A leucine on a helix of the target, a bacterial acyl carrier protein, sits between the CDR1 and CDR3 loops of the starting nanobody. All structures and outcomes here are computed, not measured, and reflect how a model rates each variant's interface.

Target sequence: MTKTEFLEELKEAMHRDEDLNEDMLLDDIDEWDSLAFVSVMVLYKNLFTLKITAEDLKNCQKVSDLINLAKLD

Starting nanobody: EVQLVESGGGVVQPGGSLRLSCAASGFPSNRYVMYWYRQAAGIERELIASITSPRLTSYVDSVKGRFTISRDNSENTMYLQMNSLRAEDTGLYYCAALSSNKELWRLFWYWGQGTLVTVSS

Numbering runs sequentially along each chain, not by an antibody scheme. The leucine is target L35, near an acidic loop bearing D30, E31 and D33. Each step makes substitutions in the reference, the best nanobody so far.

## Step 1

Problem: Does Y32R+V33I bind more strongly than the starting design?

Solution: Yes, predicted binding strengthens, and this becomes the reference. In CDR1, I33 keeps valine's contact with target L35 and adds V38 and S39, plausibly through its extra carbon. R32 makes a backbone hydrogen bond to target H15, which tyrosine only grazed. Either substitution could be responsible.

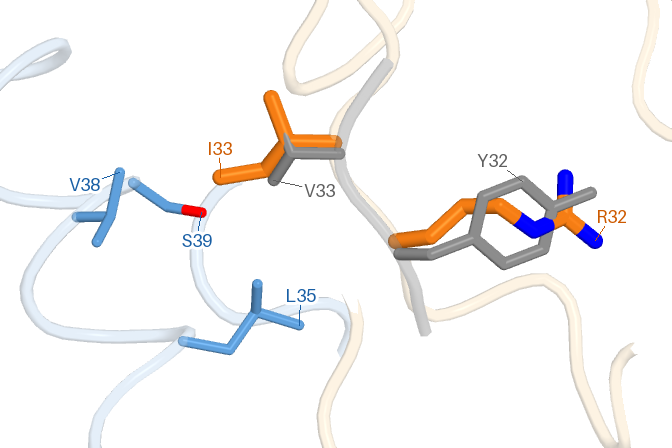
V33I and Y32R, with old side chains gray, new ones orange, and target L35, V38 and S39 blue. The close-ups each come from a single predicted structure, whose polar contacts are dashed; a bond that most other predictions lack is treated as absent in the text.

## Step 2

Problem: Would you keep S53F+L56P or drop it?

Solution: Drop it; predicted binding suffers badly, and no reliable pose emerges. In CDR2, L56 lay against target V42, L43 and N46, while S53 skimmed target E12. Proline may distort the loop, or phenylalanine may crowd it.

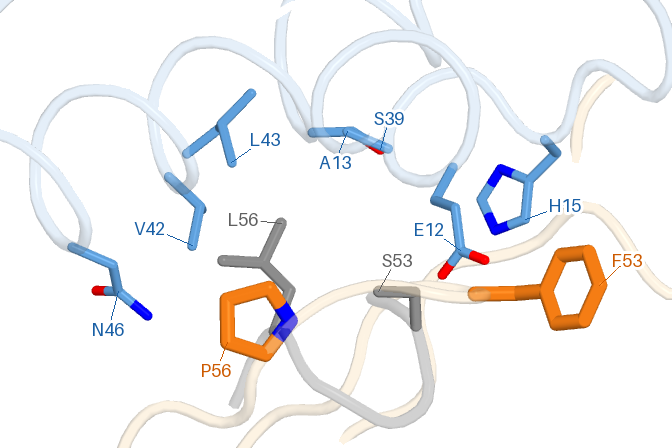
S53F+L56P laid onto the earlier pose, with target E12, V42, L43 and N46.

## Step 3

Problem: Where does Y35I+S100W stand against the reference?

Solution: About level in predicted binding, so the reference stays. In CDR3, W100 trades serine's hydrogen bond to target D33 for packing on D33, S34 and L35. Binder W105 and I33 lose some packing, perhaps cancelling any gain. I35 gives up tyrosine's faint touch on target V38.

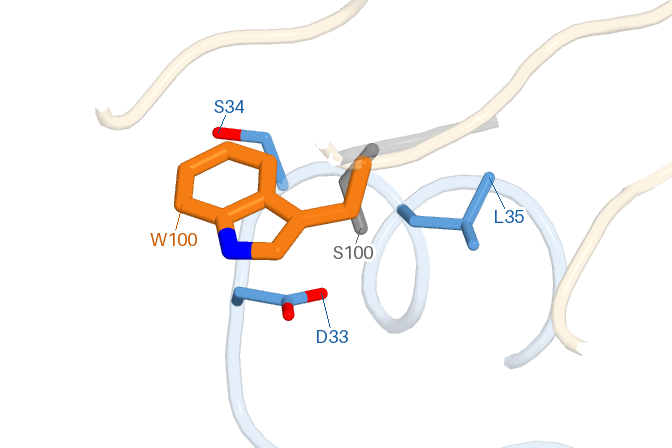
S100W with target D33, S34 and L35.

## Step 4

Problem: Does I33F+S53Y strengthen binding?

Solution: No, modelled binding weakens sharply, leaving the pose uncertain. Aromatic rings may be too bulky where I33 met the target helix or S53 approached target E12.

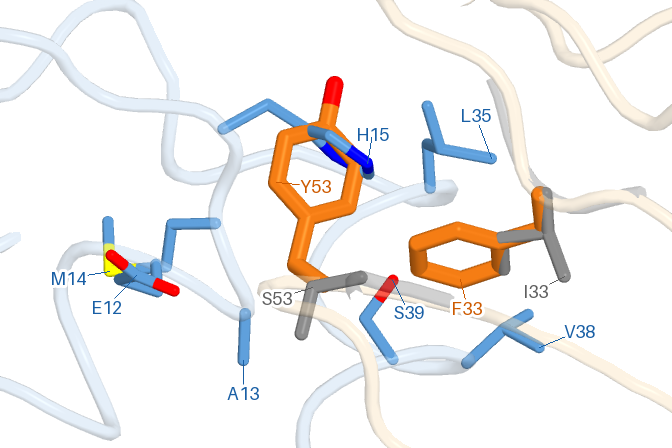
I33F+S53Y laid onto the earlier pose, with target E12, L35, V38 and S39.

## Step 5

Problem: Is R31E+L98Q worth keeping?

Solution: No; predicted binding falls steeply, with no dependable pose. R31 in CDR1 formed a salt bridge with target D33 and hydrogen bonds to the backbone of target M14 and E31. Glutamate probably repels that acidic loop, while glutamine puts a polar group where L98 covered target L35 and V38.

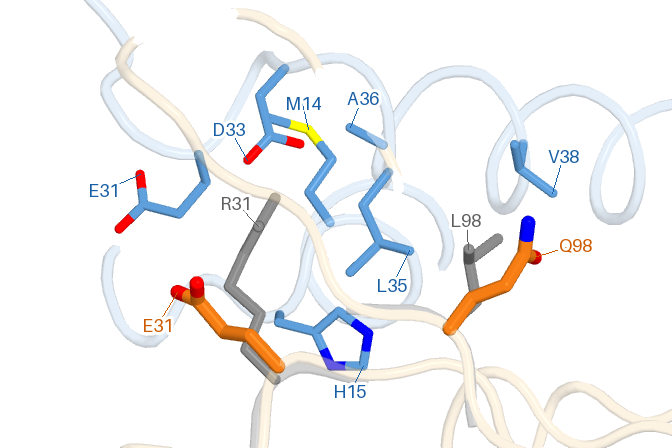
R31E+L98Q with target M14, E31, D33, L35 and V38.

## Step 6

Problem: How does R32H+L56V compare with the reference?

Solution: It falls behind in predicted binding. H32 loses the backbone hydrogen bond to target H15. V56 touches target A13 instead of V42, L43 and N46, suggesting that valine lacks the reach for that patch.

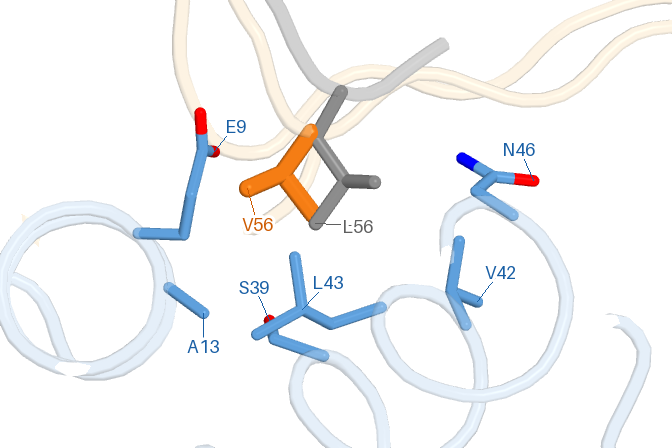
L56V with target A13, V42, L43 and N46.

## Step 7

Problem: Does R31K+R106N+L107I improve binding?

Solution: No, computed binding weakens. K31 keeps the salt bridge to target D33 but loses the hydrogen bond to target M14, so charge may be only part of arginine's contribution. N106 loses a backbone hydrogen bond to target S34, and I107 gives up leucine's packing on target S34 and L35. Binder S100 also releases target D33.

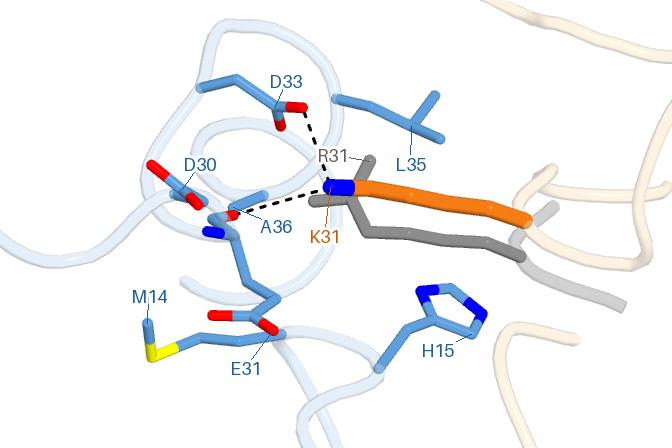
R31K with target M14, E31 and D33.

## Step 8

Problem: Would you keep or discard I33L+S99R+S100P?

Solution: Discard it; predicted binding is far weaker, and the nanobody cannot be placed reliably. All three positions lay near target D33 or L35. Leucine branches differently from isoleucine, arginine adds bulk and charge, and proline constrains CDR3. Any of these could spoil the fit.

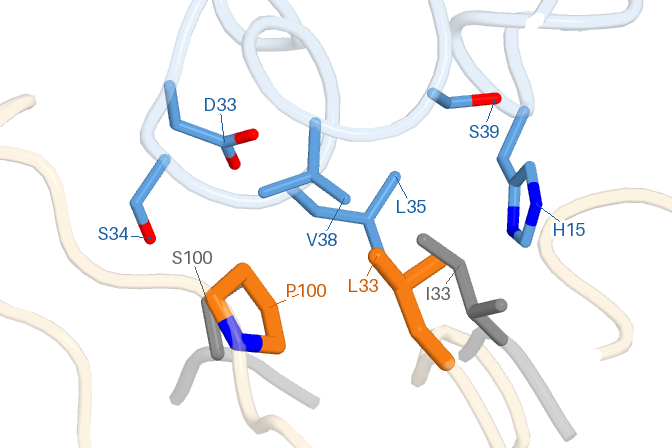
I33L and S100P with target D33, L35, V38 and S39.

## Step 9

Problem: Where does N30S+R55F rank?

Solution: Roughly even in predicted binding, so it is not carried forward. S30 loses a light touch on target H15, and F55 loses arginine's salt bridges to target E9 and E12. Those bridges appear dispensable, perhaps because water competes for the charges.

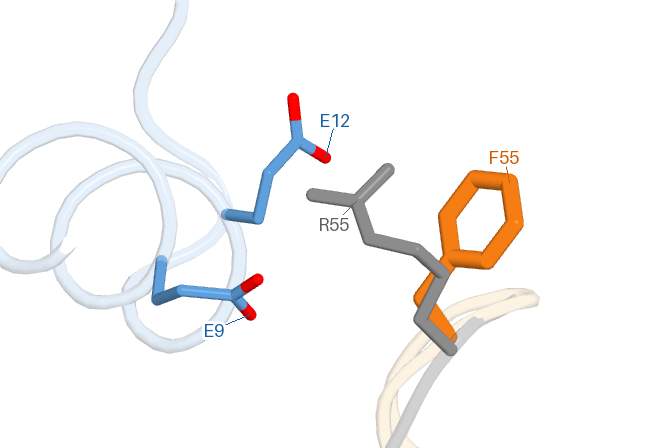
R55F with target E9 and E12.

## Step 10

Problem: Does I33V+R55S bring stronger binding?

Solution: No; modelled binding about matches the reference, which stays. V33 packs only against target L35, and S55 merely brushes target E9. Valine thus seems adequate at position 33, and the salt bridges again look optional.

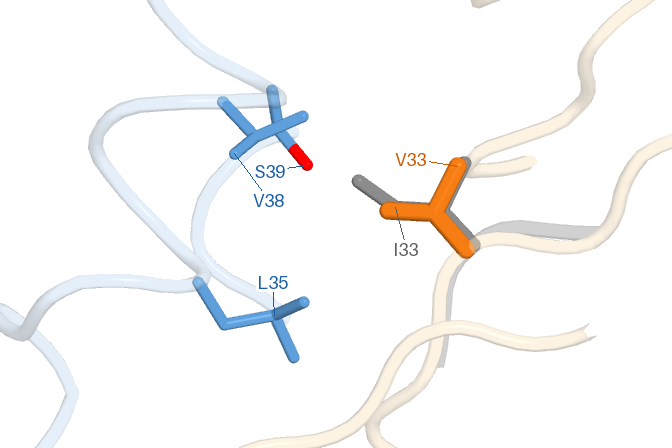
I33V with target L35, V38 and S39.

## Step 11

Problem: Should N30R+I33T be kept or dropped?

Solution: Dropped; expected binding suffers greatly, with no trustworthy pose. Threonine resembles the tolerated valine in shape but brings a hydroxyl toward hydrophobic target L35. That may explain the loss, though a long arginine near target H15 could also contribute.

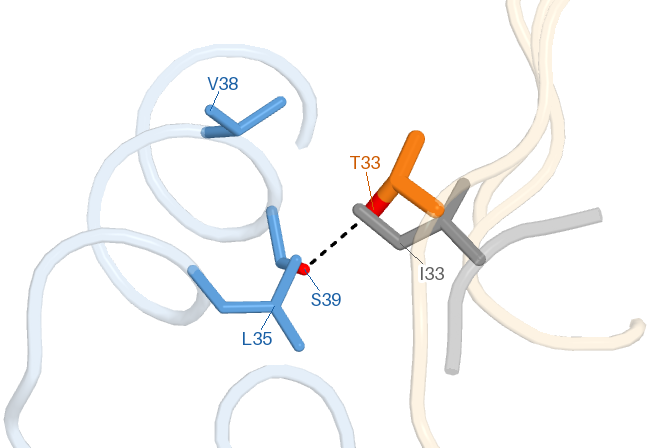
I33T with target L35, V38 and S39.

## Step 12

Problem: Where does I33F+S53Y+T57V stand?

Solution: Far behind in predicted binding, without a settled pose. T57 made a backbone hydrogen bond to target N46, and replacing it with valine does not rescue the aromatic pair from step 4.

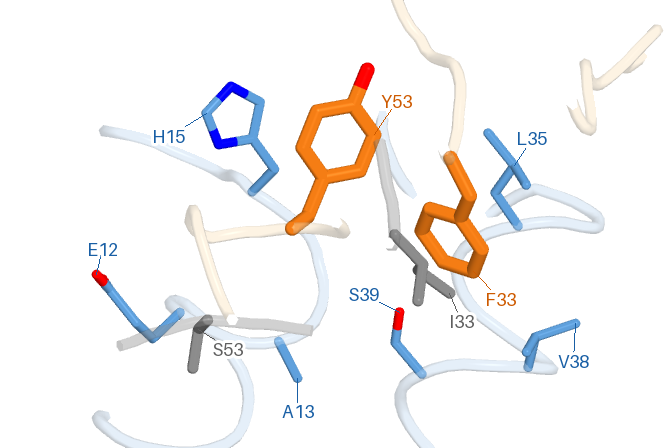
I33F and S53Y with target E12, L35, V38 and S39.

## Step 13

Problem: Does R31L+L107K tighten binding?

Solution: No, predicted binding drops heavily, and the pose is unresolved. Leucine cannot reproduce R31's polar bonds to the target's acidic loop, and lysine brings charge where L107 rested on target S34 and L35. Either mismatch might suffice.

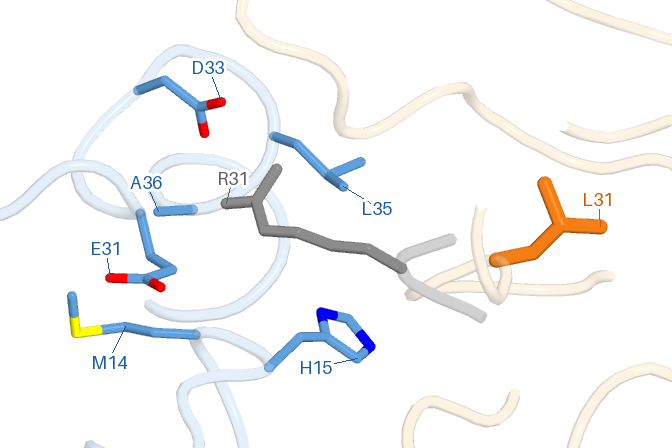
R31L laid onto the earlier pose, with target M14, E31 and D33.

## Step 14

Problem: Would you keep T57G+S100G or drop it?

Solution: Keep it as the new reference; predicted binding improves. Local contacts do not explain this, since G57 loses the backbone hydrogen bond to target N46 and G100 loses serine's bond to target D33.

Glycine's flexibility may let the loops resettle. Binder T52 reaches target V42, binder W105 reaches target W32, and the backbone of binder N101 bonds to target S34. Meanwhile, binder R55, L56 and L107 release target E9, V42 and L35, respectively.

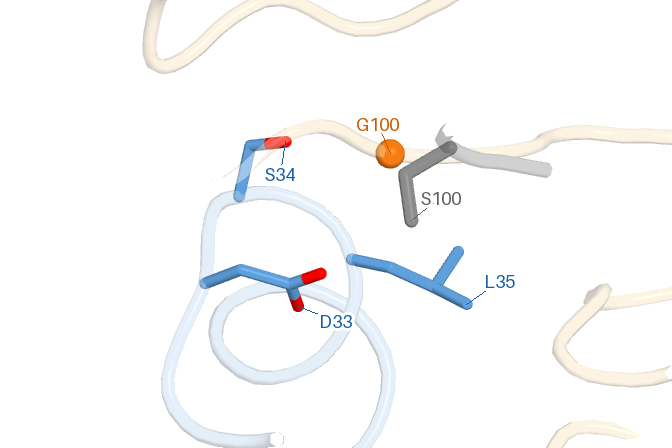
S100G with target D33, S34 and L35.

## Step 15

Problem: How does R31T+I33L rank against the reference?

Solution: Far behind in computed binding, with no credible pose. Threonine is uncharged and probably too short to replace arginine at the target's acidic loop. I33L also appears in step 8, but neither variant isolates it.

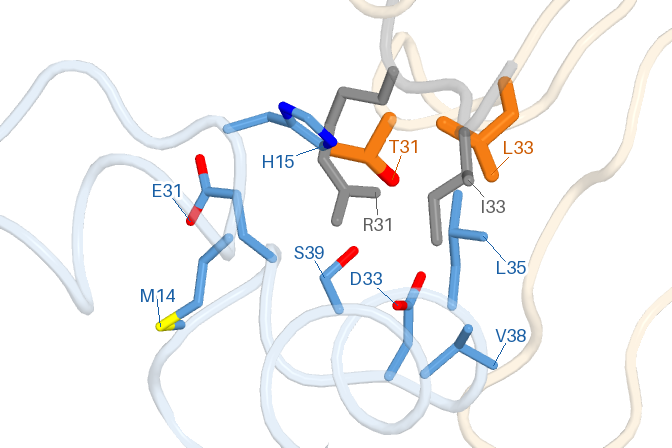
R31T+I33L with target E31, D33, L35 and V38.

## Step 16

Problem: Does T52V+S58N+L104T bind more strongly?

Solution: Yes, stronger binding is predicted, making this the reference. In CDR2, V52 swaps a hydroxyl for a methyl, keeping its contacts with target H15, S39 and V42 and adding nonpolar A13. N58 hydrogen-bonds to target N46, whereas serine only grazed target V42. Position 104 makes no lasting contact before or after. Binder R32 regains target H15 and binder L56 regains target V42. No substitution can be credited alone.

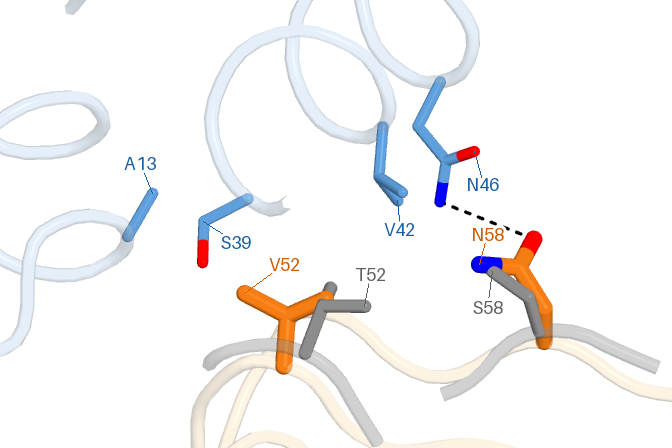
T52V and S58N with target A13, S39, V42 and N46.

## Step 17

Problem: Would you carry V52P+L56I forward?

Solution: No; predicted binding suffers severely. P52 holds target H15 and V42 but loses A13 and S39. I56 only skims the patch that leucine covered, and binder R32 loses its bond to target H15. Both replacements are nonpolar, which suggests that shape matters here.

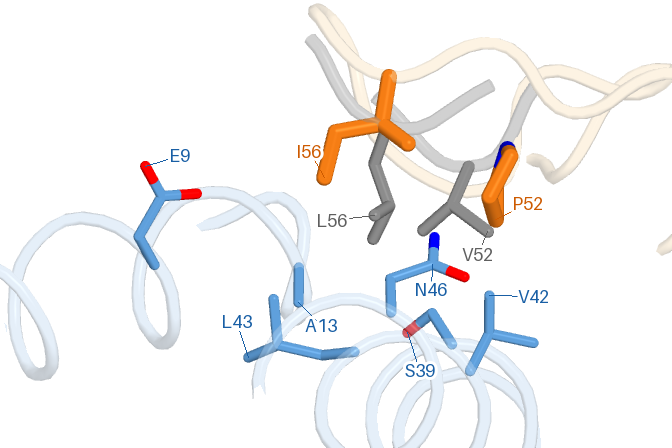
V52P+L56I with target A13, S39, V42, L43 and N46.

## Step 18

Problem: Where does K102L+W105N+R106Y stand?

Solution: Far behind the reference in predicted binding. K102 hydrogen-bonded to the backbone of target D27, I29 and W32, which leucine's side chain cannot do. W105 spread across target W32, D33, S34 and F37, whereas asparagine engages only S34, and its new hydrogen bonds apparently do not compensate. Y106 loses the backbone bond to target S34, and contacts shift in the other loops too.

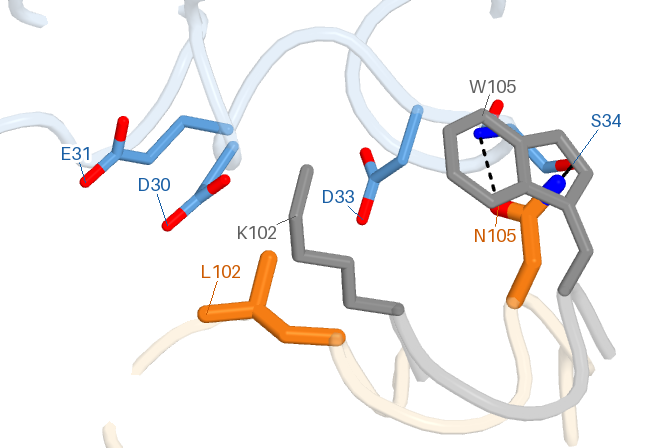
K102L and W105N, with the old binder laid onto the new pose, beside target D30, E31, D33 and S34.

## What the target wants

The best design comes from step 16 and carries Y32R+V33I+T52V+T57G+S58N+S100G+L104T. Its predicted binding is far better than the start's, and its interface is modelled with confidence.

Final nanobody: EVQLVESGGGVVQPGGSLRLSCAASGFPSNRRIMYWYRQAAGIERELIASIVSPRLGNYVDSVKGRFTISRDNSENTMYLQMNSLRAEDTGLYYCAALSGNKETWRLFWYWGQGTLVTVSS

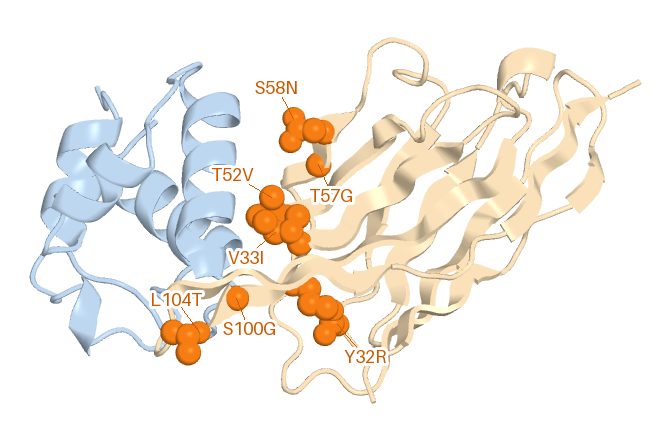
The final complex, with the target pale blue, the binder pale orange and side chains that differ from the start as orange spheres.

Because substitutions come in groups, preferences at single positions are inferences. At the target's acidic loop, the predictions favor long, positive side chains that also bond to backbone: binder R31 and K102, with the broad ring of W105 alongside.

Around target L35 and V38, they favor aliphatic packing from binder I33 or V33, L98 and L107. Toward target A13, V42 and N46, they favor binder V52 and L56, with N58 supplying a hydrogen bond. Glycine suits binder positions 57 and 100, and salt bridges from position 55 seem optional.

The predictions disfavor variants that replace binder R31, put aromatic rings at 53, use phenylalanine, leucine or threonine at 33, reshape L56, make 98 or 107 polar, or introduce proline at 52, 56 or 100.